The target is a DUF3343 domain-containing protein from Intestinibacter.

Target sequence: MNEMYIISFNSTHQAIKCDKVFGKNEMDYAVLPTPREITQSCGISIKFSIENIDNVKEIIDENQIEYKGMYKIFKQDGKKQVEEIN

Starting nanobody, numbered sequentially along the chain: QVQLVESGGGLVRPGGSLRLSCAASGSIPGIANFGWYRQAPGKQRELVARIYVIGMTFYADSVKGRFTISRDNAKNAVYLQMNSLKPEDTAVYYCNAQSASEEISIYWGQGTQVTVSS

The two are predicted to dock like this:
């Protein structure tokens, strides 16, 4: 596993709203427990594929989904790193 | 390879009940979430209910209070108890599963018909 991309949310309500909207767009995504590396977030997050990043941003903007941030989680020198990707 | 198999659909009168079942054949690594979608003729497929790996559930407003989703992890199965059925619940119901291991995987069943009619 080289890297993972997730959307985190401040509320469960917004995470579920995103789940509903992404489901309609036939886009690859999955709802996950929020990774331990991301704090001050609701307990669920959405994993997506980076090749869809522009589509993800467009859908979020069009549907006025409120999210905390988008993050890349990867390993560097054997340690997990978290990088915000906005 | 994994297949989701739905059962329990059928014809029922308004006010009646049905219980849908969905079982995964084969081994699905890391199923996080199960869901039920439905599609009525001429309409888009809509999410009816979902049960997440953390135990949280979601229901569409149109079914809230009447439908209950549950899962049995030992059997790798998900269920939808549908009570107080209305004609507008008539649709093909699809089981859905999301796996989020290394790669994102989404699985769909073939669908089971539910018809609510006098």
């Amino acid at each position: 596993m080289n890297e993972m991309y997730i959307i985190s949310f401040n509320s469960t309500h917004q995470a579920i709203k995103c789940d509903k909207v992404f489901g309609k767009n036939e886009m690859d995504y999955a709802v996950l427990p929020t990774p331990r590396e991301i704090t001050q977030s609701c307990g669920i997050s959405i994993k997506f594929s980076i090749e869809n990043i522009d589509n993800v941003k467009e859908i979020i903007d069009e549907n006025q989904i409120e999210y905390k941030g988008m993050y890349k989680i990867f390993k560097q020198d054997g340690k997990k790193q978290v990088e915000e990707i906005n | 390879q994994v297949q989701l198999v739905e059962s329990g659909g059928g014809l029922v009168r308004p006010g009646g009940s049905l219980r849908l079942s969905c079982a995964a054949s084969g081994s699905i690594p890391g199923i996080a979430n199960f869901g039920w979608y439905r599609q009525a003729p001429g309409k888009q497929r809509e999410l009816v209910a979902r049960i997440y790996v953390i135990g949280m559930t979601f229901y569409a407003d149109s079914v809230k209070g009447r439908f209950t989703i549950s899962r049995d992890n030992a059997k790798n199965a998900v269920y939808l108890q549908m009570n107080s059925l209305k004609p507008e619940d008539t649709a093909v119901y699809y089981c859905n599963a999301q796996s989020a291991s290394e790669e994102i995987s989404i699985y769909w069943g073939q669908g089971t018909q539910v018809t609510v009619s006098s």

All structures and binding effects described here are computed, not measured.

The first mutant changes V to I at position 53, in the binder's CDR2 loop, where valine rests against target P33. Relative to the starting design, it is predicted to bind about the same. Isoleucine meets the same proline, so its extra carbon seems to add little. V53 stays.

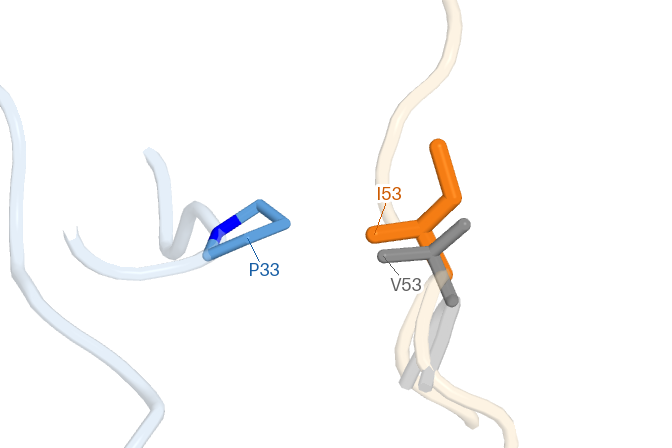
V to I at position 53 beside target P33, with the old side chain gray, the new one orange and the target blue. These views use one predicted model apiece and draw its polar contacts as dashes; the text counts only contacts that most of the models share.

Next comes I to E at position 104, in CDR3, where isoleucine lies against target D28, Y29, K47 and F48. The complex is predicted to be less tight than the starting one. The mutant cannot be placed reliably, but a negative charge may be unwelcome beside an aspartate and two aromatic residues. The mutation is dropped.

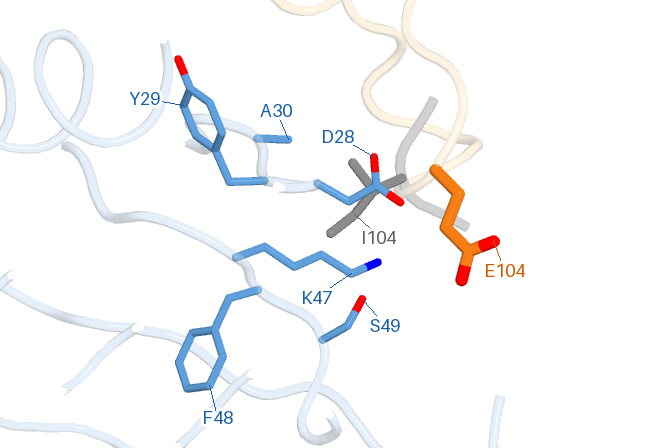
I to E at position 104, overlaid on the earlier pose, with target D28, Y29, K47 and F48.

Another mutant replaces the same isoleucine, changing I to P at position 104. Under this mutation, predicted binding is better, making it the best design so far. Proline only grazes target D28, but contacts appear elsewhere: binder R45 forms a salt bridge with target E26, and binder Q98 and the A100 backbone hydrogen-bond to target D19 and K47, respectively. Proline restricts the backbone, so it may help by shaping the loop.

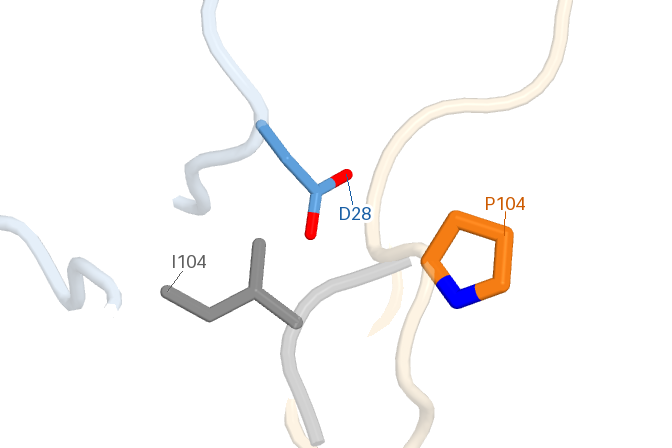
I to P at position 104 near target D28, with the old binder overlaid on the new pose.

Now consider S to G at position 99, where the CDR3 serine only brushes target A30 and K47. This mutant is one to drop, with far worse predicted binding. No dependable pose emerges, and serine's faint contacts do not explain so large a loss. Glycine may make the loop too flexible.

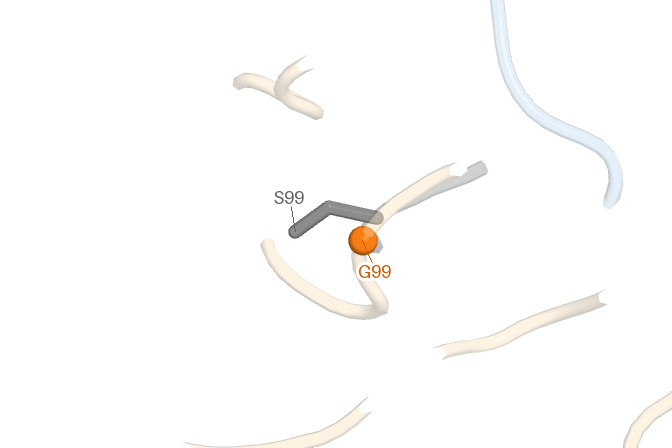
S to G at position 99, overlaid on the earlier pose.

Further along CDR3 is S to A at position 105. Serine hydrogen-bonds to target D28 and K47, bonds to D28 through its backbone too, and leans on Y29. The computed effect on binding is strongly unfavorable, so the mutation is discarded. Losing the hydroxyl with nothing to compensate is a possible cause, though the mutant's pose is too uncertain to tell.

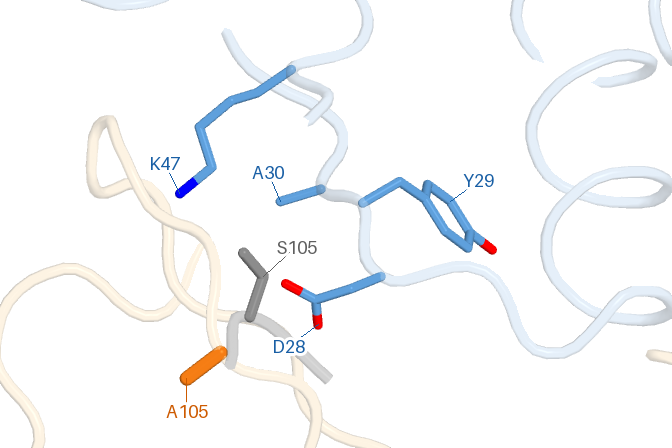
S to A at position 105, overlaid on the earlier pose, with target D28, Y29 and K47.

The next mutant combines F to Y at position 58 with I to N at position 106. In CDR2, F58 sits against I16 and K20 on a target helix. In CDR3, I106 touches target D28 and Y29, and its backbone bonds to D28. Evaluated together, the mutations help predicted binding, and both are carried forward.

Y58 keeps the helix contacts, while N106 keeps the backbone bond and adds hydrogen bonds to target D28 and the Y29 backbone. Binder Y37, in the framework, now reaches target G23 and Y29, and binder Q98 trades its bonds to target D19 and Y29 for one to the Y29 backbone. An amide plausibly suits this polar target loop, but neither mutation can be credited alone.

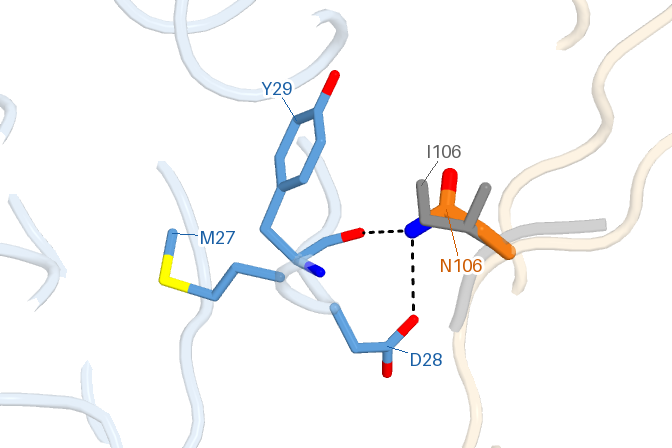
I to N at position 106 with target M27, D28 and Y29.

In CDR1, N to F at position 33 replaces an asparagine that hydrogen-bonds to the backbone of target V31. Relative to the best design so far, this mutant is expected to bind far worse. It has no trustworthy pose, but phenylalanine's side chain cannot make that bond and may crowd the target strand. N33 stays.

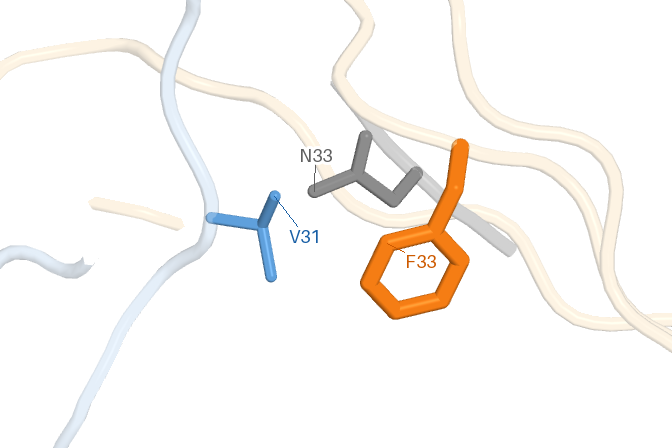
N to F at position 33 beside target V31.

With S to K at position 105, we return to the serine that bonds to target D28 and K47. The modelled complex is tighter than that of the best design so far, and lysine is kept. It only skims target D28 and Y29. Binder Q98 regains its bonds to target D19 and Y29 in place of the Y29 backbone bond and packs against that tyrosine, while binder Y37 and N106 lose bonds to target Y29 and D28, respectively. The serine hydroxyl is evidently replaceable. Lysine may compensate with a positive charge near target D28, which alanine cannot offer.

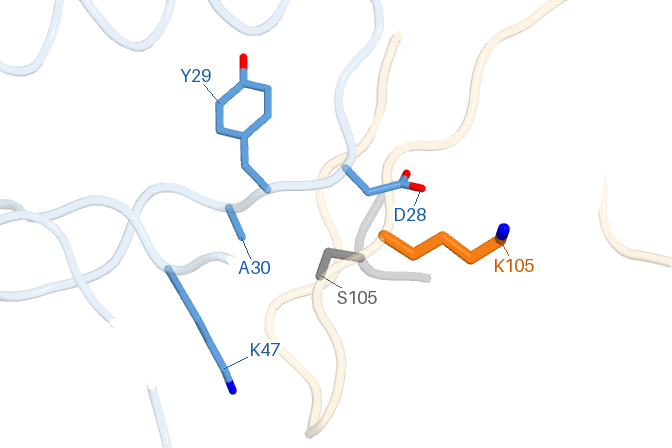
S to K at position 105 with target D28, Y29, A30 and K47.

Next is Q to F at position 98. This glutamine hydrogen-bonds to target D19, Y29 and the V31 backbone, and lies against Y29 and A30. With phenylalanine, predicted binding is far worse, so Q98 stays. The ring meets target A30, L32 and K47, and the binder shifts. Some contacts form, including binder A32 with target P33, but the framework loses its hold on target K20, G23 and E26. Nonpolar packing apparently cannot replace the amide's hydrogen bonds.

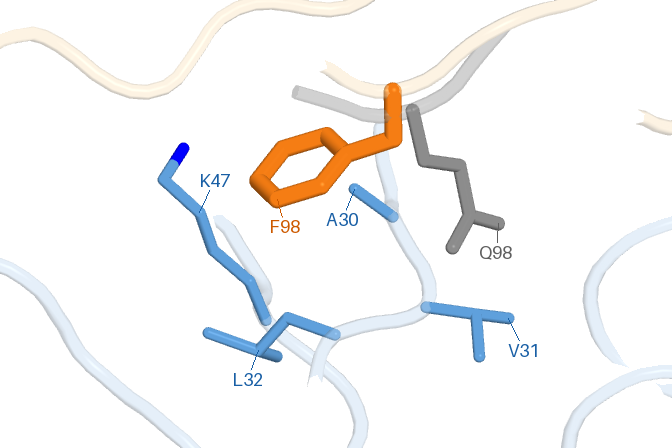
Q to F at position 98 with target A30, V31, L32 and K47, the old binder overlaid on the new pose.

A to G at position 100 trims a residue whose backbone bonds to target K47. The prediction is no gain and no loss, and A100 stays. Glycine preserves the bond, which needs no side chain.

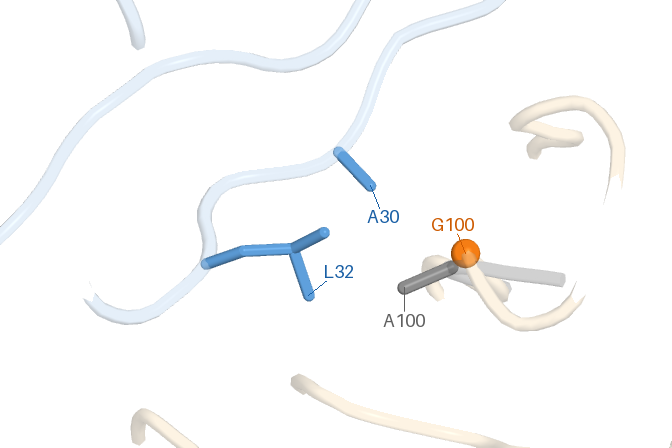
A to G at position 100 with target A30 and L32.

Now take P to A at position 104. In the best design so far, this proline nestles against target Y29, K47 and F48. The computed effect is unfavorable, so proline remains. Alanine still touches target Y29 and K47 but misses F48, and binder E103 loses its hydrogen bond to target S49. The ring may supply both packing and a useful backbone shape.

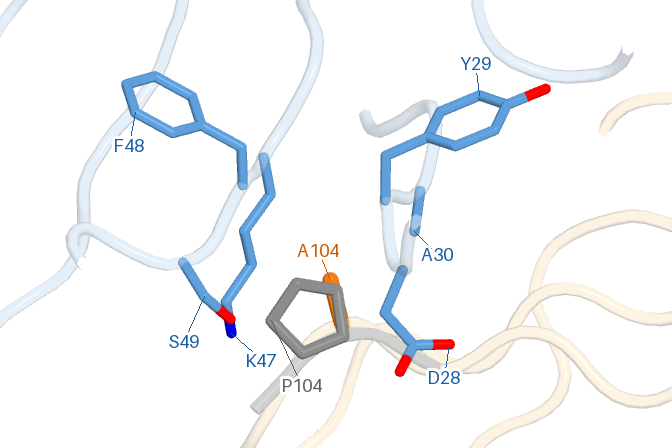
P to A at position 104 with target Y29, K47, F48 and S49.

Another mutant pairs A to G at position 100 with E to D at position 102. Both original residues bond to target K47 through their backbones. The pair neither helps nor hurts predicted binding, and it is not adopted. D102 keeps its backbone bond, whereas G100 makes only glancing contact with target A30, L32 and K47. The contacts do not explain why its lost bond costs so little.

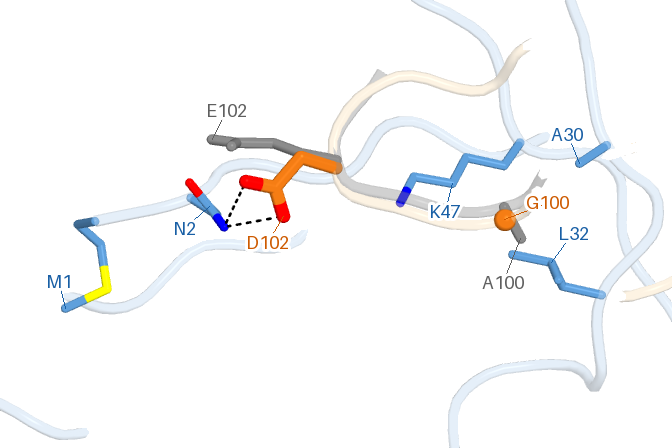
A to G at position 100 and E to D at position 102, with target A30, L32 and K47.

E to P at position 103 replaces the glutamate that hydrogen-bonds to target S49. Compared with the best design so far, this mutant is predicted to bind better, and it is carried forward. Proline hardly reaches S49, but neighboring binder E102 exchanges its backbone bond to target K47 for a salt bridge. Consecutive prolines may stiffen the loop in a shape that brings these charges together.

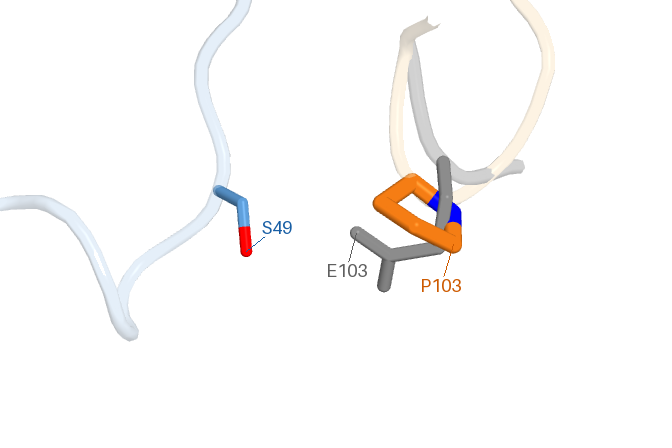
E to P at position 103 beside target S49.

On this new background we revisit A to G at position 100, where alanine now touches target L32 as well as bonding to K47. The complex is expected to be about as tight as before, so alanine stays. Glycine keeps the backbone bond and loses the L32 contact, while binder I54 gains one with target I44. The methyl group again seems to matter little.

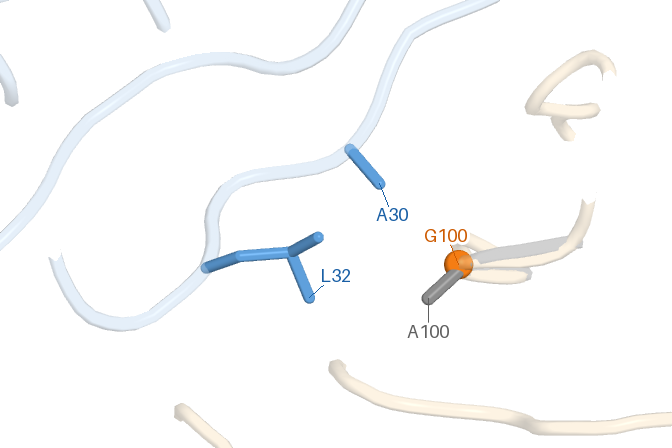
A to G at position 100 near target A30 and L32.

Back in CDR2, Y to E at position 58 removes a tyrosine that lies on target I16 and K20 and hydrogen-bonds to K20. Under this mutation, predicted binding is essentially unaffected, and Y58 stays. The binder shifts, bringing E58 against target I44. Binder Y37, R50 and Y52 find new contacts with target D19, V31 and L32, respectively, which may offset losses such as the salt bridge to target E26. Similar outcomes can thus hide different interfaces.

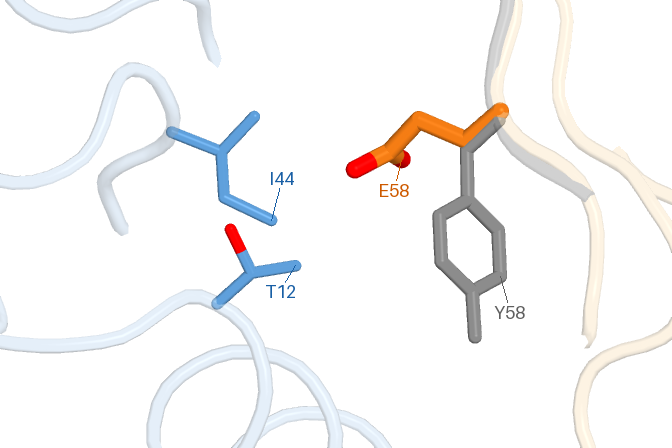
Y to E at position 58 with target T12 and I44, the old binder overlaid on the new pose.

P to M at position 104 puts a long side chain where proline meets target Y29, K47 and F48. This mutant is dropped, since it is predicted to bind worse. Methionine keeps those contacts and also reaches target A30 and S49. However, binder R50 and S101 lose hydrogen bonds to target Y29 and K47, respectively, and binder N106 switches from the backbone of target M27 to that of Y29. Proline's backbone constraint seems to be worth more than extra packing.

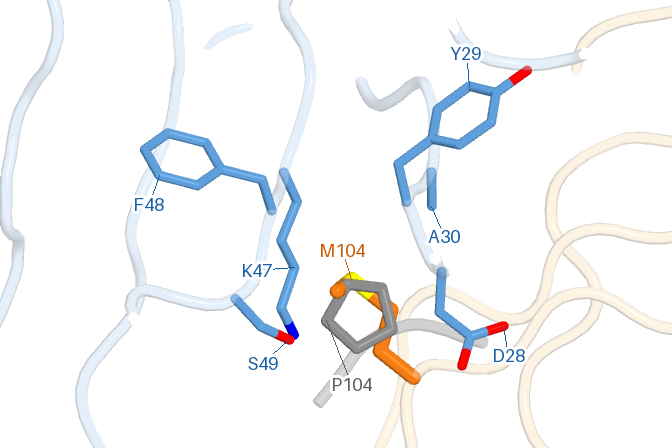
P to M at position 104 with target Y29, A30, K47, F48 and S49.

In CDR2, I to T at position 54 changes a residue resting on target P33. The computed effect is about neutral, and I54 stays. The smaller, more polar threonine only grazes target P33 and I44, suggesting that this packing contributes little.

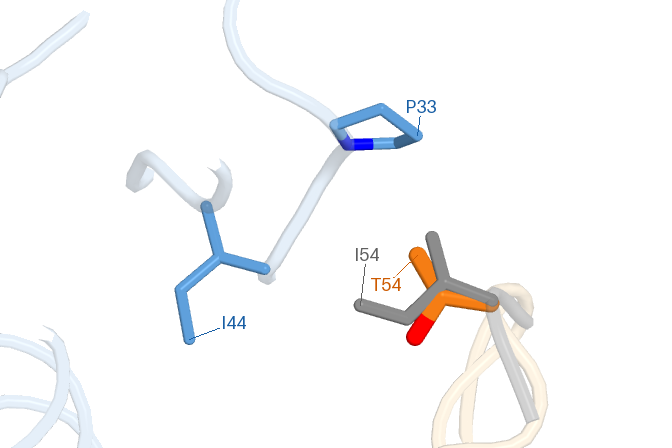
I to T at position 54 with target P33 and I44.

The best design overall carries F to Y at position 58, E to P at position 103, I to P at position 104, S to K at position 105 and I to N at position 106. It is predicted to bind far better than the starting design, and its interface is modelled with confidence.

Final sequence: QVQLVESGGGLVRPGGSLRLSCAASGSIPGIANFGWYRQAPGKQRELVARIYVIGMTYYADSVKGRFTISRDNAKNAVYLQMNSLKPEDTAVYYCNAQSASEPPKNYWGQGTQVTVSS

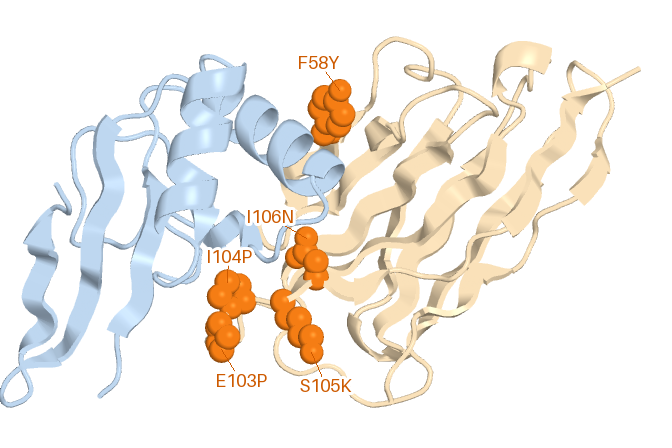
The final complex, with the target pale blue, the binder pale orange and the mutated side chains as orange spheres.

Against this target, the predictions favor amides at binder positions 33 and 98, both bonding to the backbone of target V31, with Q98 also reaching target D19 and Y29. They favor a constrained CDR3, with serine at 99, prolines at 103 and 104, and lysine at 105. Asparagine at 106, facing target M27 to Y29, is favored in combination with tyrosine at 58 on the target helix. Binder R45, R50 and E102 provide opposite charges for target E26, D19 and K47, while binder Y37, L47, Y52 and M56 add packing, although of these only E102 is ever varied.

Binder positions 53, 54 and 100 tolerate the modest changes tried, and 58 accepts glutamate with a shifted pose. The predictions argue against phenylalanine at 33 or 98, glycine at 99, alanine at 105, and glutamate, alanine or methionine at 104.